# Side-chain swaps in a nanobody against DNA polymerase mu

Target, from therian DNA polymerase mu: GTPPSTRFPGVAIYLVEPRMGRSRRAFLTGLARSKGFRVLDACSSEATHVVMEETSAEEAVSWQERRMAAAPPGCTPPALLDISWLTESLGAGQPVPVECRHRLE

Starting nanobody, numbered sequentially along the chain: QVQLQESGGGLVQAGGSLRLSCAGSGRIVGFDIMAWFRQAPGKEREFVSSITRSNGKTVYRDSVKGRFTIARDNAANAVYLQMNSLKPEDTAVYYCAALEVRTSEYYWGQGTQVTVSS

This is the structural model for those sequences.
Amino acid sequence: GTPPSTRFPGVAIYLVEPRMGRSRRAFLTGLARSKGFRVLDACSSEATHVVMEETSAEEAVSWQERRMAAAPPGCTPPALLDISWLTESLGAGQPVPVECRHRLE
Amino acid sequence: QVQLQESGGGLVQAGGSLRLSCAGSGRIVGFDIMAWFRQAPGKEREFVSSITRSNGKTVYRDSVKGRFTIARDNAANAVYLQMNSLKPEDTAVYYCAALEVRTSEYYWGQGTQVTVSS
Repeated sequence: GTPPSTRFPGVAIYLVEPRMGRSRRAFLTGLARSKGFRVLDACSSEATHVVMEETSAEEAVSWQERRMAAAPPGCTPPALLDISWLTESLGAGQPVPVECRHRLE
Repeated sequence: QVQLQESGGGLVQAGGSLRLSCAGSGRIVGFDIMAWFRQAPGKEREFVSSITRSNGKTVYRDSVKGRFTIARDNAANAVYLQMNSLKPEDTAVYYCAALEVRTSEYYWGQGTQVTVSS
């Protein structure tokens, strides 16, 4: 058969593993891909939605600063989002609009 | 705390059928998403099927489409995976899983072994 296609142009999700854990990341990745989301295996400049769990605003900003220091000039930074954005999107079967409550920064 | 428990696994010949059940200590049919995953020896746990409570939509991994059916039975407080036309490649531990969207809480079951002999 053909490889699975993604359904949502402009959405590339990266799940930050350390707080999320391997088992939970595998669950969320598997479920998201089954619904047509593009989930990146590694952090890259393609990421548009970076999802973190149990992460403070300060921790999220620090993570982003380290990542952007290594990124090509002119890259648009991804949205830094709480896990709730992903779980709401999974429940809806499509990406939900990013709201203030989802943002870590 | 919700605990999920799978049953219905076993040894079956290729071409045979099994029906897995997932039950829980709480009202599992109320979770926003119920899913089945599986893990073969030496491999990562992989998605098999899911059902969404709000609209009844089902999703299947390509390799099981047309052979497996996920169903929710609210009266029995159970979720099932009907597995037909089984192949040796379907041999794995099958896990029931649940997601509650509002809290982002998720749960795995203990797993049930399915072994398909040629």

All structures and binding changes here are computed, not measured, and each outcome reflects how a structure predictor scores the interface.

## Candidate 1

Q: What comes of swapping the binder's valine 59 to threonine and glutamate 105 to aspartate? Val59, in CDR2, rests against the target's Ser34, while Glu105, in CDR3, makes no lasting contact.

A: Computed binding goes up, and this becomes the incumbent, the design to beat. Thr59 only grazes Ser34 and Asp105 stays clear of the target. The contacts explain little, and neither swap can be credited alone.

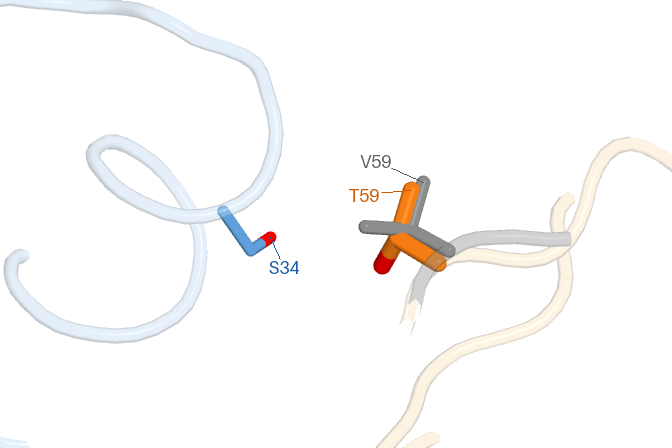
Valine 59 to threonine beside the target's Ser34, with the old side chain gray, the new one orange and target residues blue. Only one of the repeated predictions is pictured each time, with dashes for its possible hydrogen bonds; a bond that most other predictions lack is treated as absent in the text.

## Candidate 2

Q: The binder's Leu99, in CDR3, lies against the target's Phe27, Thr87 and Leu90. How does leucine 99 to arginine fare?

A: It is a far poorer predicted binder, with no reliable placement on the target. Burying a long, charged side chain in this mostly nonpolar patch is probably costly.

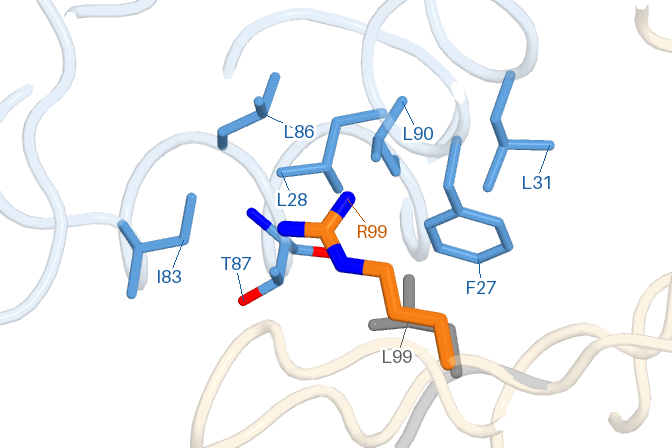
Leucine 99 to arginine, overlaid on the earlier pose, near the target's Phe27, Thr87 and Leu90.

## Candidate 3

Q: What about serine 104 to glycine with tyrosine 106 to tryptophan, both in CDR3? Ser104 touches and hydrogen-bonds to the target's Thr87, and Tyr106 leans on the target's Arg24 and Phe27.

A: The pair is far inferior by the score, and the binding mode becomes uncertain. Glycine gives up a hydroxyl and tryptophan adds bulk, so either could be responsible.

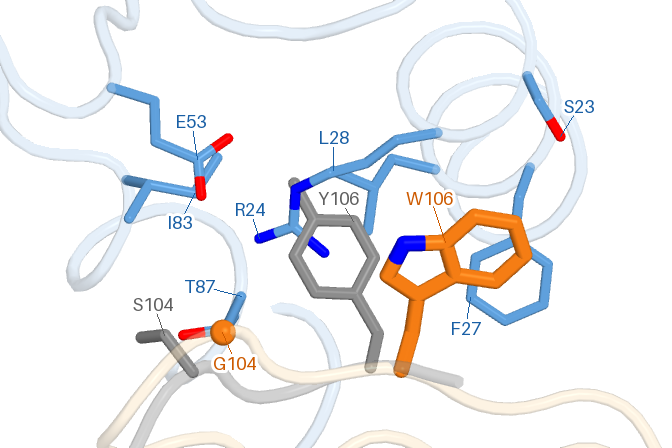
Serine 104 to glycine and tyrosine 106 to tryptophan, with the target's Arg24, Phe27 and Thr87.

## Candidate 4

Q: And leucine 99 to phenylalanine with tyrosine 106 to tryptophan? Both old residues touch the target's Phe27, with Leu99 also reaching its Thr87 and Leu90, and Tyr106 its Arg24.

A: The predicted loss is large, and no trustworthy pose emerges. Two bigger side chains may crowd Phe27, though their effects cannot be separated.

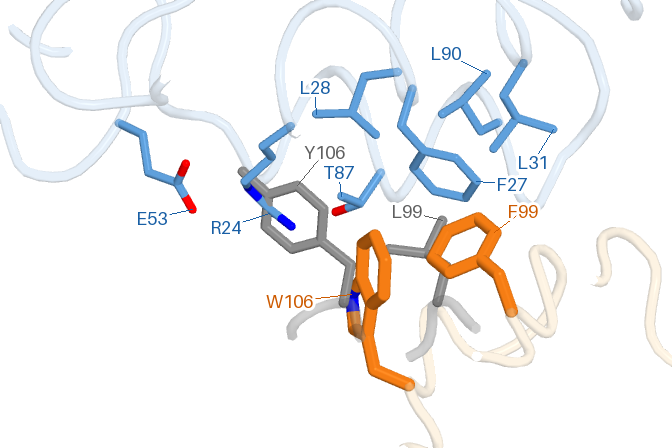
Leucine 99 to phenylalanine and tyrosine 106 to tryptophan around the target's Arg24, Phe27 and Leu90.

## Candidate 5

Q: The binder's Phe31, in CDR1, has no persistent contact with the target. What does phenylalanine 31 to leucine do?

A: It gives a predicted gain and joins the incumbent. The new leucine also stays off the target. Elsewhere, the binder's Thr59 settles against the target's Ser34, while its Glu44 loses a salt bridge to the target's Arg22. Any benefit is presumably indirect, perhaps through loop shape.

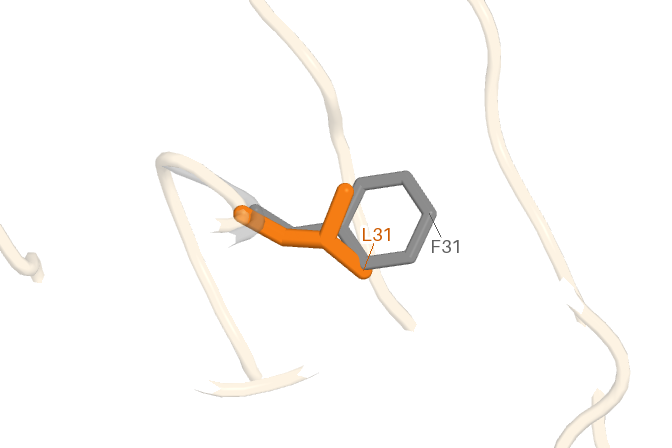
Phenylalanine 31 to leucine, with no target residue near enough to draw.

## Candidate 6

Q: How do serine 54 to threonine and leucine 99 to proline fare together? Ser54, in CDR2, brushes the target's Gly91, and Leu99 covers the target's Phe27, Thr87 and Leu90.

A: Computed binding goes down sharply, leaving the pose in doubt. Proline, which shortens the side chain and constrains the backbone, is the likelier cause, but neither swap is isolated.

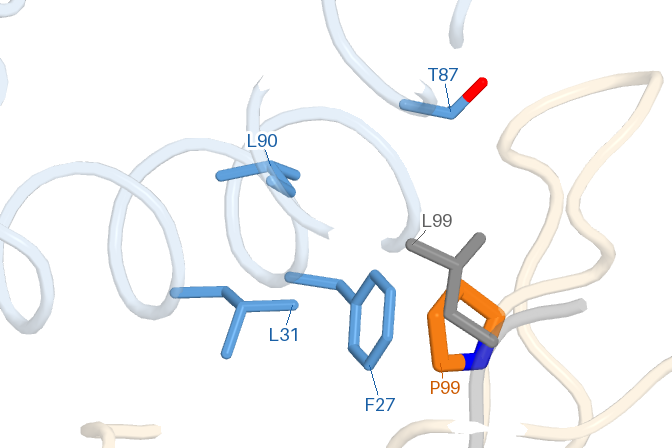
Leucine 99 to proline, superimposed on the earlier pose, with the target's Phe27, Thr87 and Leu90.

## Candidate 7

Q: The binder's Ala98, in CDR3, only skims the target's Phe27. What follows from alanine 98 to aspartate?

A: The swap is computed to be strongly unfavorable, with no dependable docking. So faint a contact hardly explains this, but a charge at the base of CDR3 may disturb the loop.

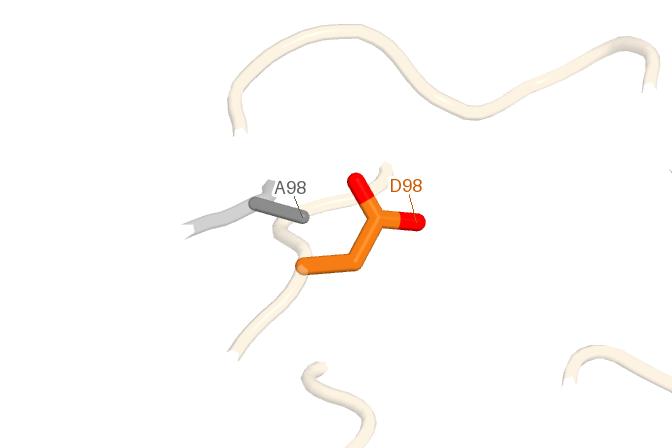
Alanine 98 to aspartate, with no target residue within drawing range.

## Candidate 8

Q: What happens with leucine 99 to alanine, where the binder meets the target's Phe27, Thr87 and Leu90?

A: This candidate is far inferior by the score and cannot be placed with confidence. Alanine is nonpolar but probably too short to fill the space between the target's helices.

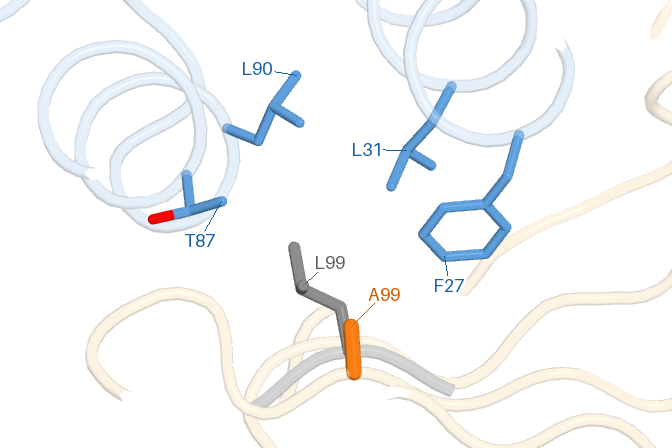
Leucine 99 to alanine, set on the earlier pose, facing the target's Phe27, Thr87 and Leu90.

## Candidate 9

Q: The binder's Ser104 touches the target's Thr87, hydrogen-bonds to it, and makes a backbone hydrogen bond with the target's Arg24. How does serine 104 to methionine compare?

A: A large predicted loss follows, and the pose is unresolved. Methionine is longer and lacks the hydroxyl, so it likely suits this polar spot poorly.

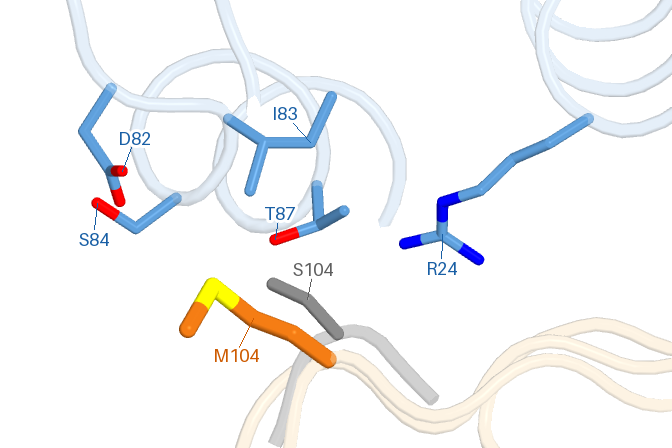
Serine 104 to methionine near the target's Arg24, Ile83 and Thr87.

## Candidate 10

Q: The binder's Asp105 has no regular partner on the target. What does aspartate 105 to tryptophan bring?

A: Computed binding goes down. Trp105 finds no partner either, so contacts do not account for the drop. A bulky ring might alter how CDR3 sits.

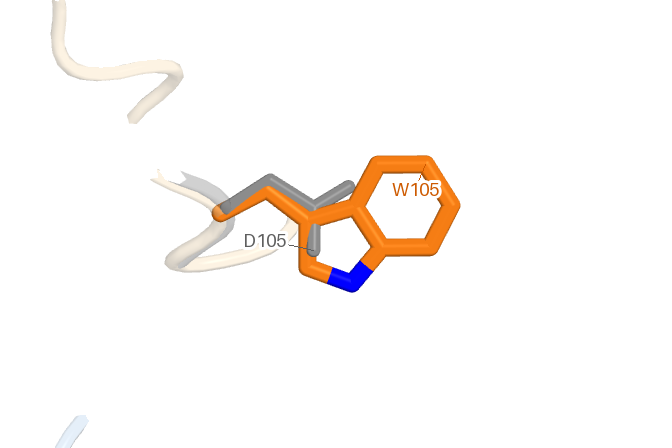
Aspartate 105 to tryptophan, with no target residue close enough to show.

## Candidate 11

Q: The binder's Tyr106 lies on the target's Arg24 and Phe27. What is the effect of tyrosine 106 to isoleucine?

A: The result is a better predicted binder and the new incumbent. Ile106 keeps both contacts and adds the target's Leu28. The binder's framework Trp108 now rests on the target's Ser23 instead of hydrogen-bonding to it. A compact, branched side chain seems to fit this nonpolar recess better than a ring.

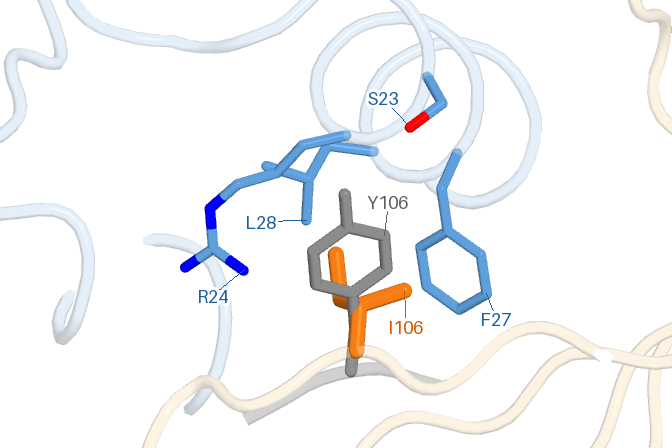
Tyrosine 106 to isoleucine among the target's Ser23, Arg24, Phe27 and Leu28.

## Candidate 12

Q: In CDR1, the binder's Ile33 nestles against the target's Leu31 and Leu90. How does isoleucine 33 to tryptophan do?

A: Computed binding falls steeply, and no convincing complex forms. The large indole ring probably cannot fit where isoleucine meets the two leucines.

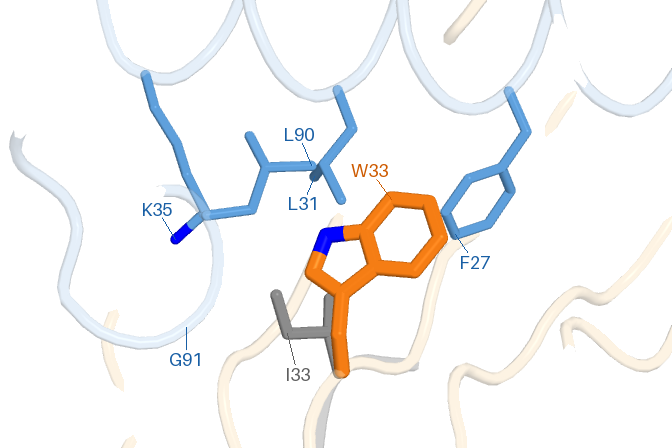
Isoleucine 33 to tryptophan, overlaid on the earlier pose, by the target's Leu31 and Leu90.

## Candidate 13

Q: What about serine 104 to asparagine? The binder's serine hydrogen-bonds to the target's Thr87 and, through the backbone, to the target's Arg24.

A: Predicted binding is essentially unchanged, so the incumbent keeps serine. Asn104 preserves both bonds and presses against the target's Ile83 and Thr87. Set beside methionine, this suggests that a short side chain able to hydrogen-bond matters more than extra contact.

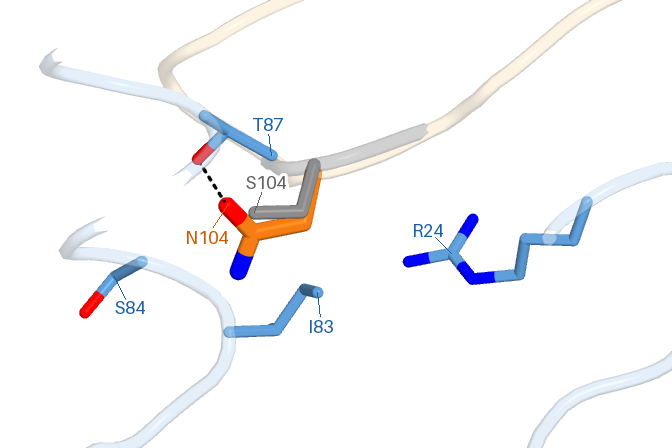
Serine 104 to asparagine with the target's Arg24, Ile83 and Thr87.

## Candidate 14

Q: What results from leucine 99 to isoleucine plus isoleucine 106 to methionine? The binder's Leu99 touches the target's Phe27, Thr87 and Leu90, and Ile106 touches the target's Arg24, Phe27 and Leu28.

A: The pair is inferior by the score. Ile99 retains only Phe27, Met106 loses Leu28, and the binder's Trp108 returns to hydrogen-bonding with the target's Ser23. Both swaps thin the packing, so either may contribute.

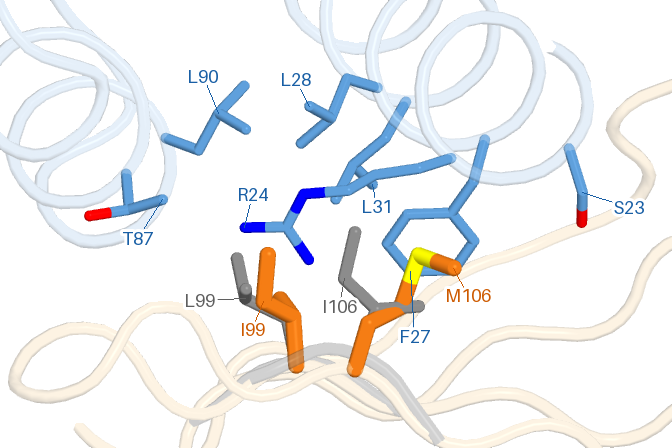
Leucine 99 to isoleucine and isoleucine 106 to methionine, with the target's Phe27, Leu28, Thr87 and Leu90.

## Candidate 15

Q: How does leucine 99 to tryptophan alone compare, at the binder's contact with the target's Phe27, Thr87 and Leu90?

A: It is computed to be highly unfavorable, with no credible pose. Tryptophan is probably too large. Since alanine also brings a large predicted loss, the site appears to select for size and shape as well as hydrophobicity.

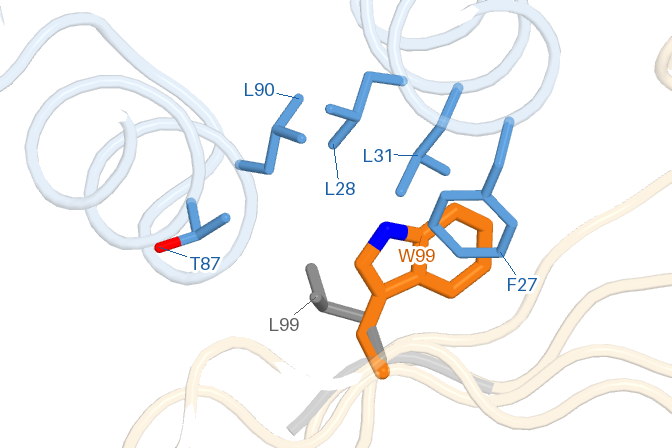
Leucine 99 to tryptophan, placed on the earlier pose, among the target's Phe27, Leu31, Thr87 and Leu90.

## Candidate 16

Q: What of leucine 99 to threonine with serine 104 to alanine? Leu99 sits on the target's Phe27, Thr87 and Leu90, while Ser104 hydrogen-bonds to the target's Thr87 and, via the backbone, Arg24.

A: This is a much poorer predicted binder, and its position is uncertain. The swaps put a hydroxyl in a nonpolar site and remove one from a polar site, and either might do the damage.

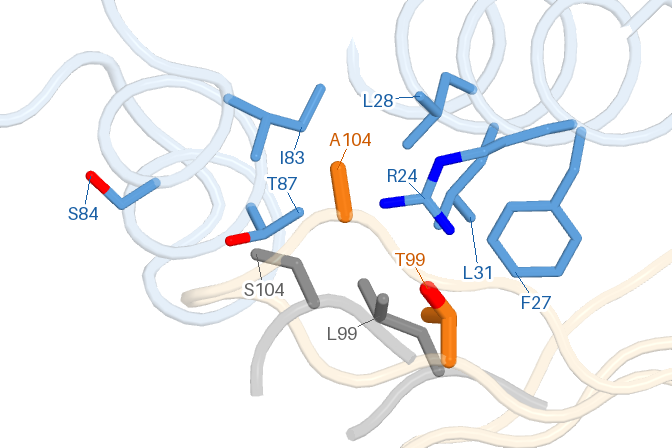
Leucine 99 to threonine and serine 104 to alanine, on the earlier pose, near the target's Arg24, Phe27 and Thr87.

## Candidate 17

Q: The binder's Ser50, in CDR2, lightly touches the target's Leu31 and Ser34. What does serine 50 to aspartate do?

A: It brings a predicted loss. Asp50 forms a salt bridge with the target's Lys35 but also presses on the target's Leu31, and the binder's Thr59 loses its packing on Ser34. Shielding a charge from water beside a leucine may cost more than the bridge repays.

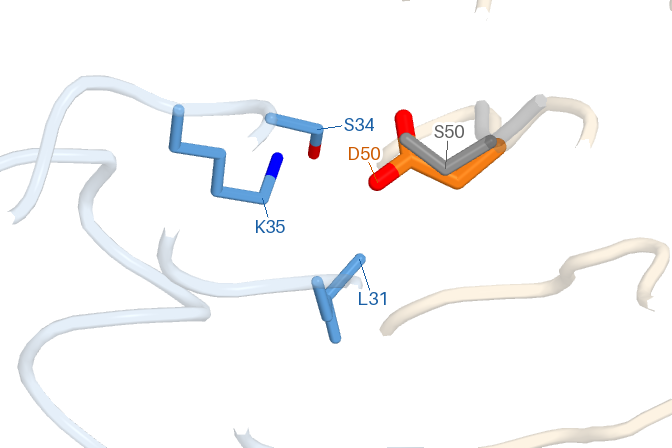
Serine 50 to aspartate beside the target's Leu31, Ser34 and Lys35.

## Candidate 18

Q: The binder's Lys57, in CDR2, sits near the target's Arg7, another positive charge. How does lysine 57 to serine fare?

A: Computed binding holds about level, and lysine stays. Ser57 makes no lasting contact. The repulsion it removes was probably weak, as is common between flexible, water-exposed charges.

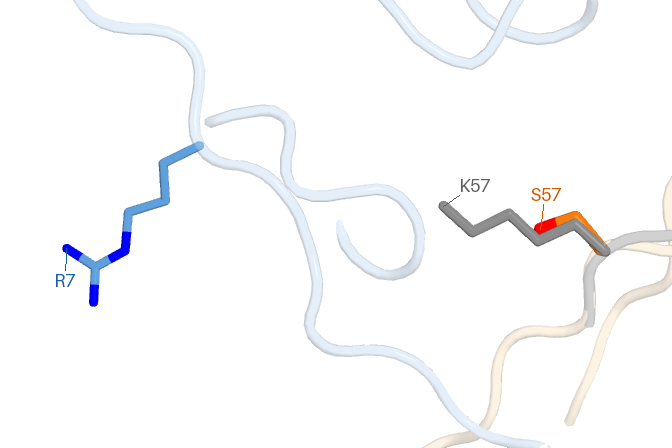
Lysine 57 to serine near the target's Arg7.

## Candidate 19

Q: What comes of alanine 35 to tryptophan with leucine 99 to valine? The binder's Ala35, in CDR1, grazes the target's Phe27, and Leu99 meets the target's Phe27, Thr87 and Leu90.

A: The combination is far inferior by the score, and the nanobody docks differently. Trp35 hydrogen-bonds to the backbone of the target's Thr87 and lies on its Leu90 and Gly91, while Val99 touches the target's Phe27 and Leu31. These contacts apparently do not replace the earlier fit, though neither swap can be blamed alone.

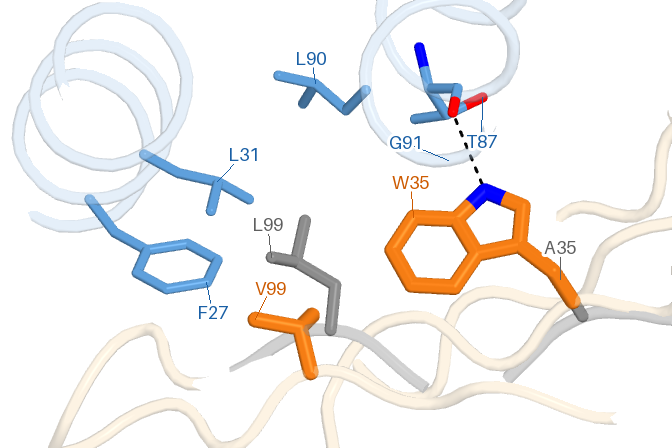
Alanine 35 to tryptophan and leucine 99 to valine, with the old binder laid onto the new pose, near the target's Phe27, Thr87 and Leu90.

## What this target wants from a binder

The best design is candidate 11, which carries Leu31, Thr59, Asp105 and Ile106. It is a far better predicted binder than the start, with a confidently modelled interface.

Its sequence: QVQLQESGGGLVQAGGSLRLSCAGSGRIVGLDIMAWFRQAPGKEREFVSSITRSNGKTTYRDSVKGRFTIARDNAANAVYLQMNSLKPEDTAVYYCAALEVRTSDIYWGQGTQVTVSS

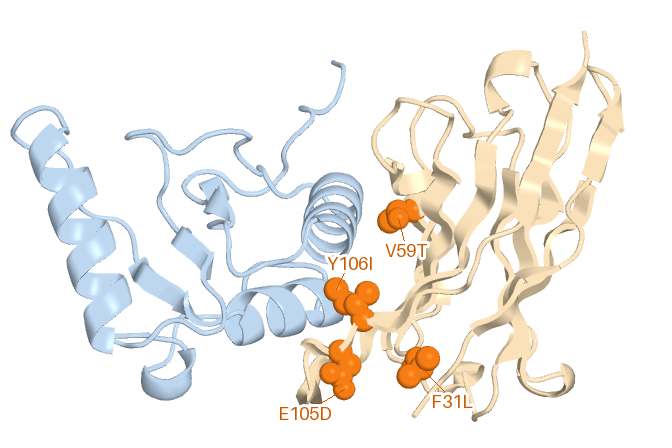
The whole final complex, with the target pale blue, the binder pale orange and side chains that differ from the start as orange spheres.

The predictions favor a closely fitted nonpolar surface around the target's Phe27, supplied by the binder's Phe37, Ala97, Leu99, Ile106 and Trp108. Leucine is preferred at 99, where every replacement, alone or paired, comes with a predicted loss. At 106, isoleucine is favored over tyrosine and reaches the target's Leu28. The binder's Ile33 and Phe47 extend this surface over the target's Leu31.

Around that core, the predictions favor a short hydrogen-bonding residue at binder position 104, serine or asparagine, facing the target's Thr87. The modelled interface also has hydrogen bonds from the binder's Val101 backbone to the target's Thr87, from Thr52 to the target's Lys35 and from Thr59 to the target's Ser34. The salt bridge between the binder's Glu44 and the target's Arg22 reappears in the final model. Away from the target, leucine is favored over phenylalanine at binder position 31, while lysine and serine do equally well at 57.

The predictions argue against charge at binder positions 50, 98 and 99, tryptophan at 33, 99 and 105, alanine at 99 and methionine at 104. They favor keeping the snug fit around the target's Phe27 over adding bulk or charge to it.